Scientist: The target is a gamma-glutamylcyclotransferase AIG2-like domain-containing protein from Streptomyces.

Target sequence: MTALDPHAEHLPFFVYGTLRPGERNHAAHLAGRITSHTPAHLPDTALYDGPGYPYAVETPAAGPVHGDLVTPLPTAYAAVRAALDRLEDYAPGDPHNLYERVAREVRCADGVWRRAWVYVAGERLAEGLRATGTLLPEGSWPPAADASDGGVGETLKPAPPAPPAPRTP

Starting nanobody, numbered sequentially along the chain: QVQLQESGGGLVQAGGSLRLSCAASGSNFSRNTMGWYRQAPGKEREFVAAIAAYGVTNYADSVKGRFTISRDNAKNTVYLQMNSLKPEDTAVYYCAVITRDPLEDNYWGQGTQVTVSS

The two are predicted to dock like this:
């Protein structure tokens, strides 16, 4: 490899849906393959409800999205990333990706910002979600009473009202 | 600390254009999400547009297609190009650093008046 491939960097993963501890895909793909997980939040992102899983849509000034930072065991890293890419049907550079894997900073429960891989809706999917999607205004999935485990019970950001949920285009 | 200086406001006829600028000092501009908000008399401050450090943008429905946010990290400056202006766009426009920590207050500029005459 003559140049560093940014998609090959060994980062932990920020998970906000079915891969969260206690959710159905965590046991299938992550249990026994990670050294740690910790609550975290992802700024500049809106969360939409889907058919049994959520979508994250990059939306500056929105959020945060609540989730967990999971750190794969070094010996399992390549296998975990391959499994999660397959689960999200992601391939680097594929114009048909519904999701993109991007590197973003998340704030962990210990107050430290860490770089993480995040699966976000690709532009085509994001446009559809902004137009007709069901926003999760708390930024937590599932929308049940315990969906806020990754954040404080009240978001105290003193800014003007949160940006309107993307309703367009 | 962080200081934000807006410029470019003024009086313009409906259908006209203005370009707002916001110069930031005292912080690492290239890592921050930057935004524009506005407040009309008697109304709450409302979101207009934001741009993340990595270039993704977000617009309020009322301005989408008419306004464009951009940034120049070399000059520590964020811009708002406002086209097809309407009287309802009349407001004081504020530049903001949208802090990544939800417990930290955003940083605000002093505001610049935009008045759109019919």
């Amino acid at each position: 490899m003559t140049a560093l491939d940014p998609h090959a960097e060994h980062l932990p993963f920020f998970v906000y849906g079915t891969l969260r501890p206690g959710e159905r895909n965590h046991a299938a793909h992550l249990a026994g393959r990670i050294t740690s997980h910790t609550p975290a939040h992802l700024p500049d992102t809106a969360l939409y409800d889907g058919p049994g899983y959520p979508y994250a849509v990059e939306t500056p000034a929105a959020g945060p999205v609540h989730g967990d930072l999971v750190t794969p065991l070094p010996t399992a890293y390549a296998a975990v990333r391959a499994a999660l890419d397959r689960l999200e049907d992601y391939a680097p550079g594929d114009p048909h990706n519904l999701y993109e894997r991007v590197a973003r900073e998340v704030r962990c429960a210990d107050g430290v910002w860490r770089r993480a891989w995040v699966y976000v809706a690709g532009e085509r999917l994001a446009e559809g979600l902004r137009a007709t999607g069901t926003l999760l205004p708390e930024g937590s999935w599932p929308p049940a009473a315990d969906a806020s485990d990754g954040g404080v019970g009240e978001t105290l950001k003193p800014a003007p009202p949160a940006p309107p949920a993307p309703r367009t285009p | 600390q962080v200081q934000l200086q807006e410029s470019g406001g003024g009086l313009v006829q409906a259908g006209g254009s203005l370009r707002l600028s916001c110069a930031a000092s005292g912080s690492n501009f290239s890592r921050n999400t930057m935004g524009w908000y506005r407040q009309a008399p008697g109304k709450e401050r409302e979101f207009v547009a934001a741009i993340a450090a990595y270039g993704v943008t977000n617009y309020a429905d009322s301005v989408k297609g008419r306004f464009t946010i951009s940034r120049d990290n070399a000059k520590n400056t964020v811009y708002l190009q406002m086209n097809s202006l309407k009287p309802e766009d009349t407001a004081v426009y504020y530049c903001a650093v949208i802090t990544r920590d939800p417990l930290e207050d955003n940083y605000w500029g002093q505001g610049t008046q935009v008045t759109v005459s019919s």

Colleague: All structures and binding outcomes here are predictions, with no measured affinities behind them.

Scientist: The first trial is A50V, in the binder's CDR2, where alanine rests against the target's P60. How does it affect affinity?

Colleague: Predicted affinity falls sharply, and no reliable complex emerges. The fit probably leaves no room for valine's extra methyl groups. The starting design remains the reference.

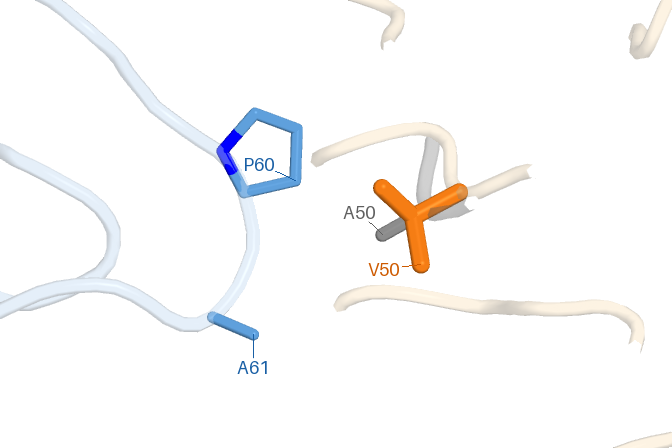
A50V near the target's P60 and A61, with the old side chain gray, the new one orange and target residues blue. Only one of the repeated predictions is pictured each time, with dashes for its possible hydrogen bonds; only those that persist from model to model count as bonds in the text.

Scientist: I only have budget for improvements. Does P102L qualify? That CDR3 proline lies against the target's H41.

Colleague: It qualifies: predicted binding goes up, and this becomes the reference. The binder shifts, and leucine touches both H41 and the target's P64. Its longer nonpolar side chain, or a freer backbone, may improve the fit.

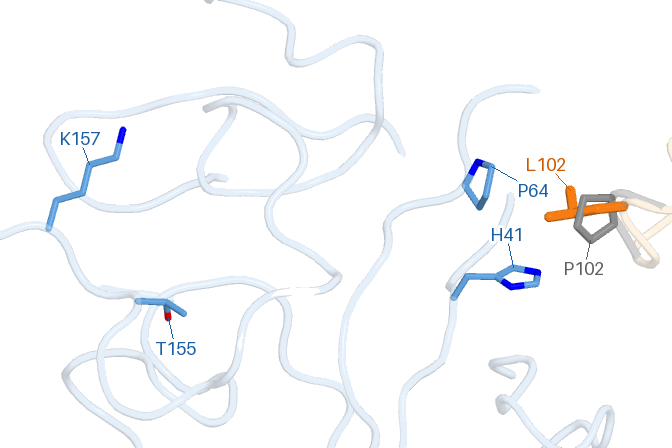
P102L with the target's H41, P64, T155 and K157.

Scientist: Does A52W compromise binding? This CDR2 alanine also contacts the target's P60.

Colleague: Yes, severely, in the prediction. No convincing binding mode remains, probably because an indole cannot fit where a methyl group meets the proline.

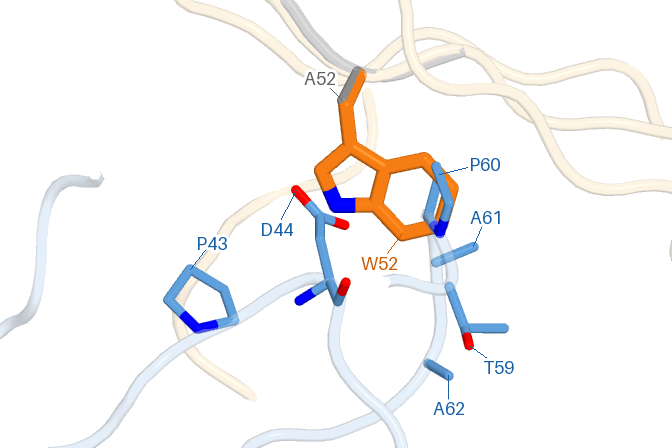
A52W laid onto the reference pose, with the target's P43, D44 and T59 through A62.

Scientist: Evaluate I51W, next door. The isoleucine only grazes the target's P60.

Colleague: Computed affinity drops steeply, with no dependable pose. So faint a contact doesn't explain that. This position usually faces a nanobody's core, so tryptophan may distort CDR2.

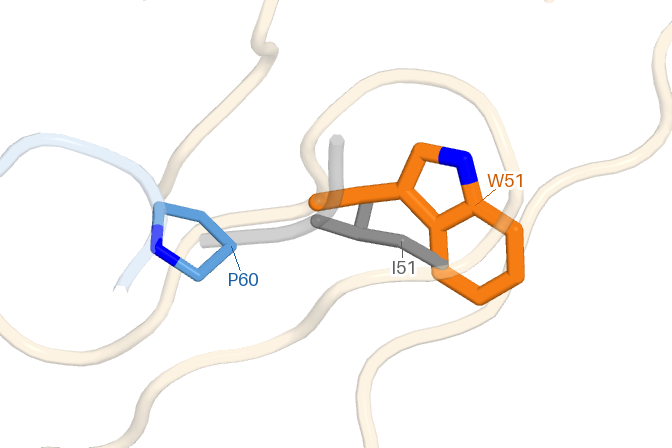
I51W laid onto the reference pose, with the target's P60.

Scientist: Is R100F worth the budget? The CDR3 arginine forms a salt bridge with the target's E105 and leans on W113.

Colleague: No, predicted binding goes down. The binder repositions, and phenylalanine makes a backbone hydrogen bond to the target's H41 while touching P43, D44 and A61 through P64. The binder's L102 loses both H41 and P64. The new packing apparently cannot repay those losses and the missing charge pair.

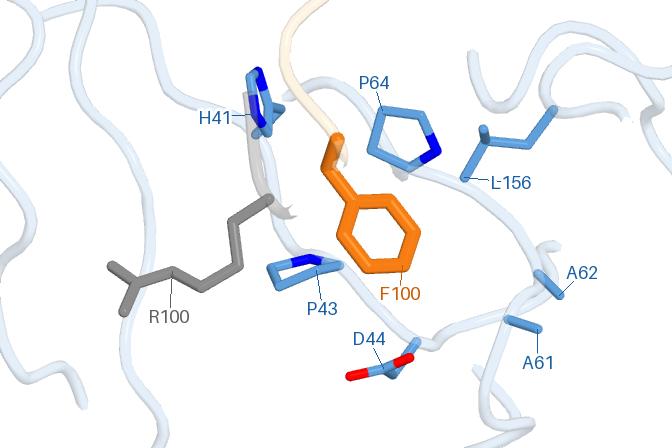
R100F with the old binder laid onto the new pose, showing the target's H41, P43, D44, A61, A62, P64 and L156.

Scientist: Does V56W hurt? That CDR2 valine sits against the target's E58 and P60.

Colleague: Yes, expected binding is far weaker, and the complex has no trustworthy arrangement. The site seems to suit a compact side chain.

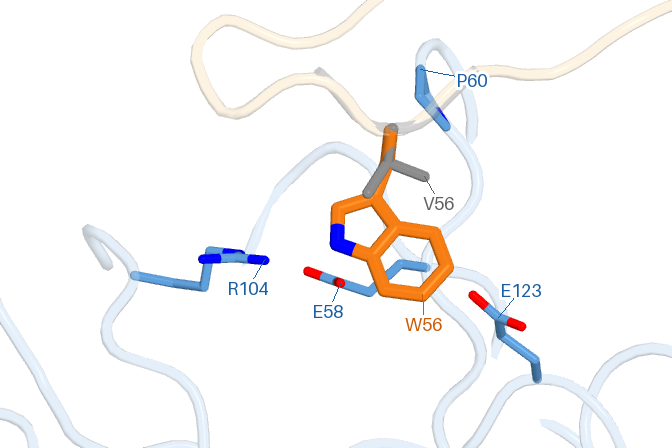
V56W laid onto the reference pose, with the target's E58, P60, R104 and E123.

Scientist: And what does V56Q do, replacing the same valine?

Colleague: Predicted affinity decreases, though less drastically. Glutamine keeps both contacts and adds a hydrogen bond to the target's E58, but the binder's Y54 loses its own hydrogen bond and packing there. The longer side chain appears to displace a useful neighbor.

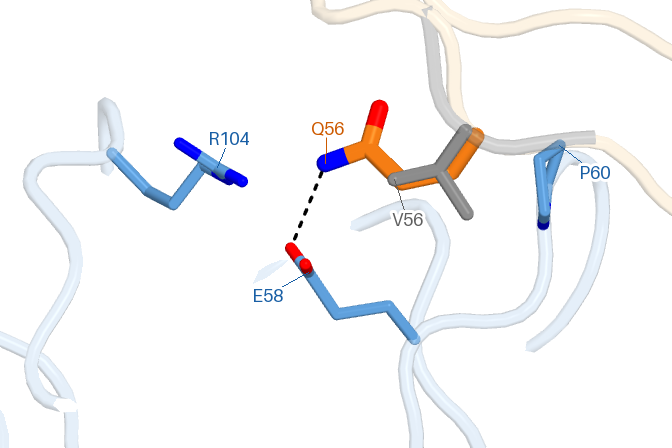
V56Q with the target's E58, P60 and R104.

Scientist: Does T57A earn a place? This CDR2 threonine just brushes the target's P60.

Colleague: No, modelled binding is about flat, so the reference keeps threonine. Alanine is equally peripheral, and the binder's framework F47 picks up contact with the target's A61 without evident benefit.

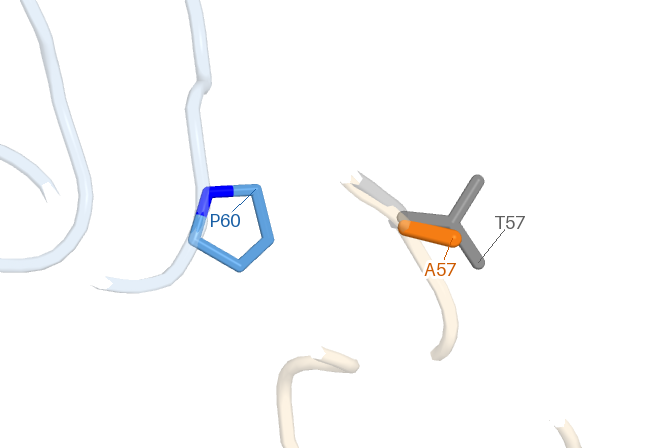
T57A with the target's P60.

Scientist: Back at the alanine on the target's P60, does A50W compromise binding?

Colleague: Yes, the predicted loss is large, with no credible pose. That fits the crowding inferred for valine.

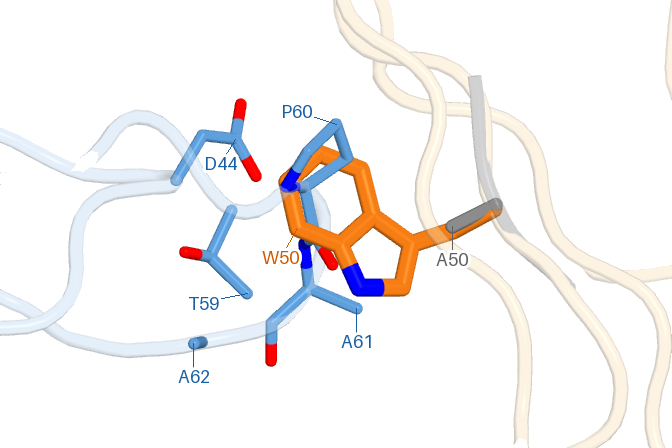
A50W laid onto the reference pose, with the target's D44 and T59 through A62.

Scientist: Evaluate T33A, in CDR1. The threonine touches the target's D44 and hydrogen-bonds to it.

Colleague: Computed affinity decreases greatly, and the binder finds no reliable placement. Alanine lacks the hydroxyl and some bulk, suggesting that the grip on D44 is an anchor.

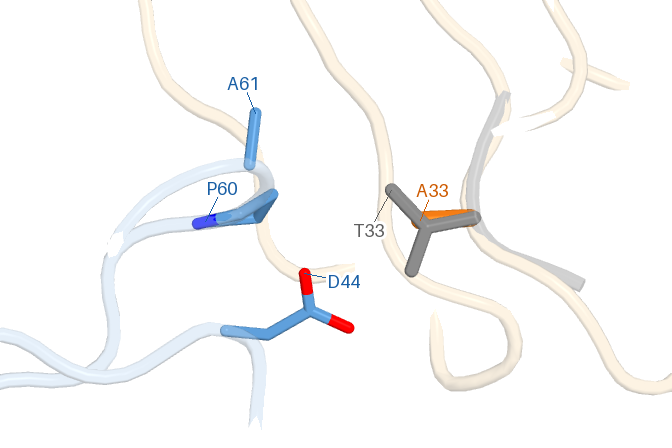
T33A laid onto the reference pose, with the target's D44, P60 and A61.

Scientist: Would D101W make the budget? The CDR3 aspartate has a salt bridge to the target's R107.

Colleague: It wouldn't; predicted binding goes down. The pose changes, tryptophan only skims the target's H41 and P64, and the binder's L102 comes off H41. The ring seems to offer little in exchange for the charge pair.

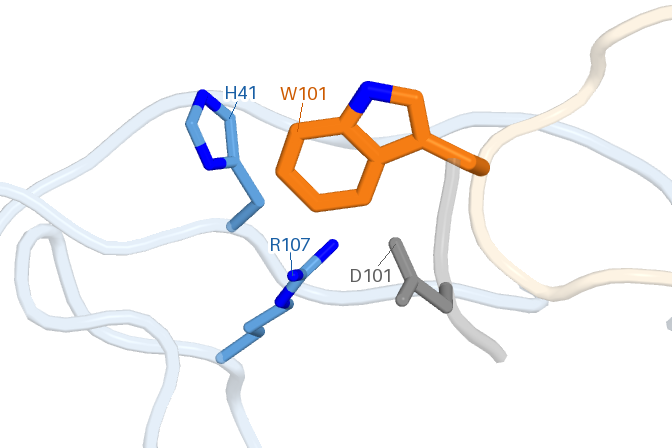
D101W with the old binder laid onto the new pose, showing the target's H41 and R107.

Scientist: Does A50P set us back, putting proline in place of the alanine facing the target's P60?

Colleague: Yes, heavily, with no well-defined complex predicted. Like valine and tryptophan, proline is bulkier than alanine, and it may also disturb the backbone.

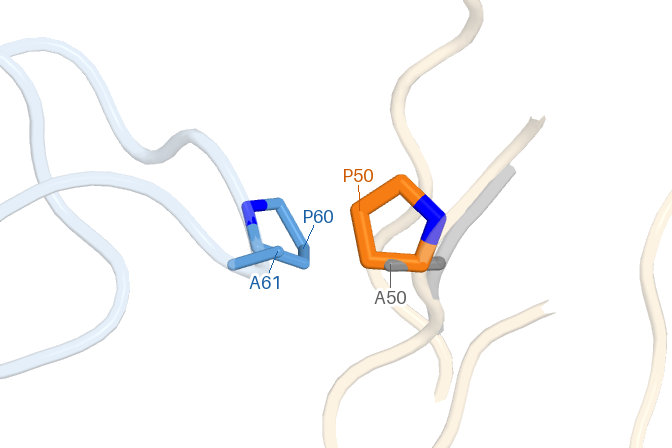
A50P laid onto the reference pose, with the target's P60 and A61.

Scientist: What is the effect of I98F? This CDR3 isoleucine contacts the target's A61.

Colleague: Predicted affinity increases, so the reference now carries I98F alongside P102L. Phenylalanine stays on A61 while the binder resettles: T33 gains contact with the target's P60, and L102 lets go of P64. The broader ring may seat the binder better on that loop, though the contacts alone don't settle it.

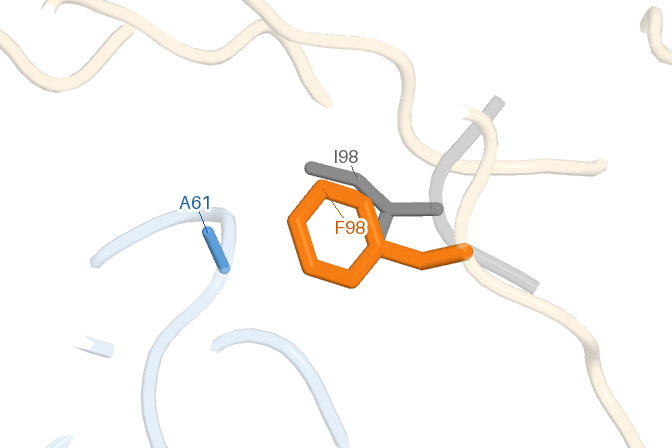
I98F with the target's A61.

Scientist: Does L102R qualify as an improvement? The leucine rests on the target's H41.

Colleague: No, expected binding declines. The pose moves and arginine finds no lasting partner. Since proline and leucine both pack on H41, nonpolar contact is probably what counts here.

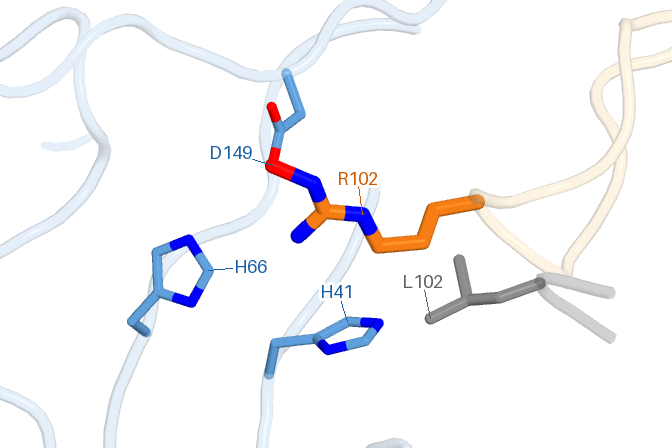
L102R with the target's H41, H66 and D149.

Scientist: Does R31K compromise anything? That CDR1 arginine pairs with the target's E105.

Colleague: No, it roughly matches the reference in predicted binding. Lysine preserves the salt bridge, so either positive side chain seems adequate. Arginine stays.

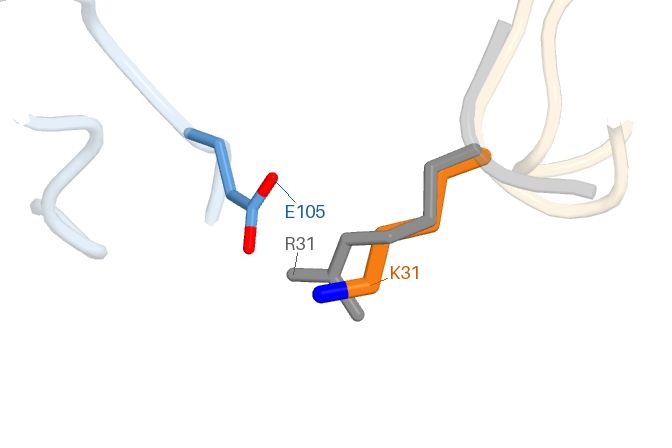
R31K with the target's E105.

Scientist: Evaluate D101E. The aspartate both packs against the target's R107 and forms a salt bridge with it.

Colleague: Computed affinity decreases. The binder shifts and glutamate hardly meets R107. The binder's T33 also loses the target's P60, and its N58 loses T59. The charge is unchanged, so the extra methylene likely spoils the geometry.

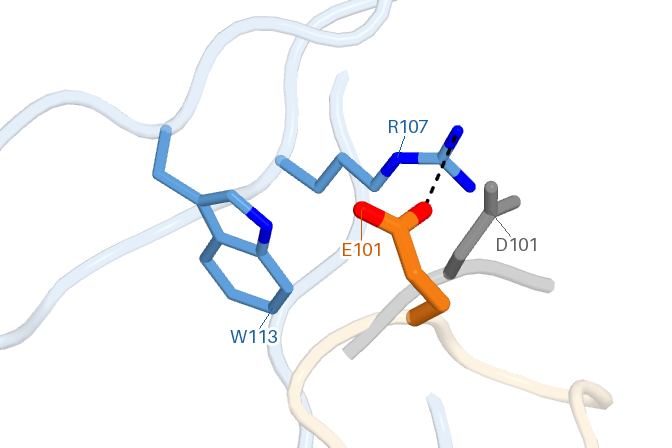
D101E with the target's R107 and W113.

Scientist: Which design is best overall?

Colleague: The one carrying P102L and I98F. Its predicted binding is far better than the starting design's, and its interface is modelled with confidence.

Final sequence: QVQLQESGGGLVQAGGSLRLSCAASGSNFSRNTMGWYRQAPGKEREFVAAIAAYGVTNYADSVKGRFTISRDNAKNTVYLQMNSLKPEDTAVYYCAVFTRDLLEDNYWGQGTQVTVSS

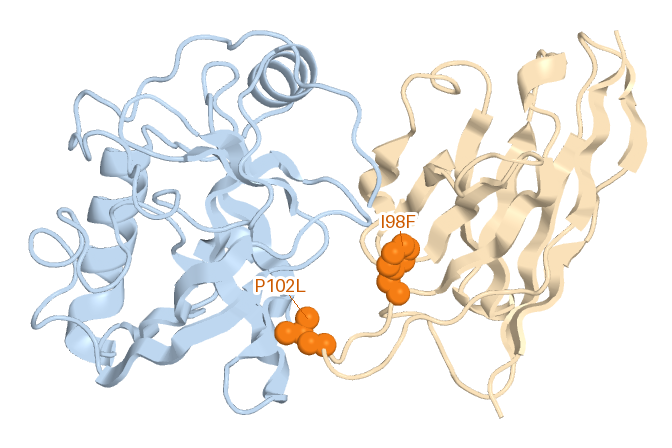
The final complex, with the target pale blue, the binder pale orange and the side chains changed from the start as orange spheres.

Scientist: So what does this target want from a binder?

Colleague: The predictions favor a close fit around the target's P60 loop: alanines at binder positions 50 and 52, compact valine at 56, and a phenylalanine at 98 against A61. The binder's T33 supplies a hydrogen bond to the target's D44. Its Y54 bonds to E58 and its N58 to the backbone of P60, though neither is tested by an edit.

On the target's strands, they favor matched charges: arginine or lysine at binder position 31 and arginine at 100 for E105, and specifically aspartate at 101 for R107. Leucine at 102 suits the target's H41.

They argue against added bulk at binder positions 50, 51, 52 and 56, removing the hydroxyl at 33, trading salt bridges for aromatic rings, lengthening the acid at 101, and putting arginine at 102.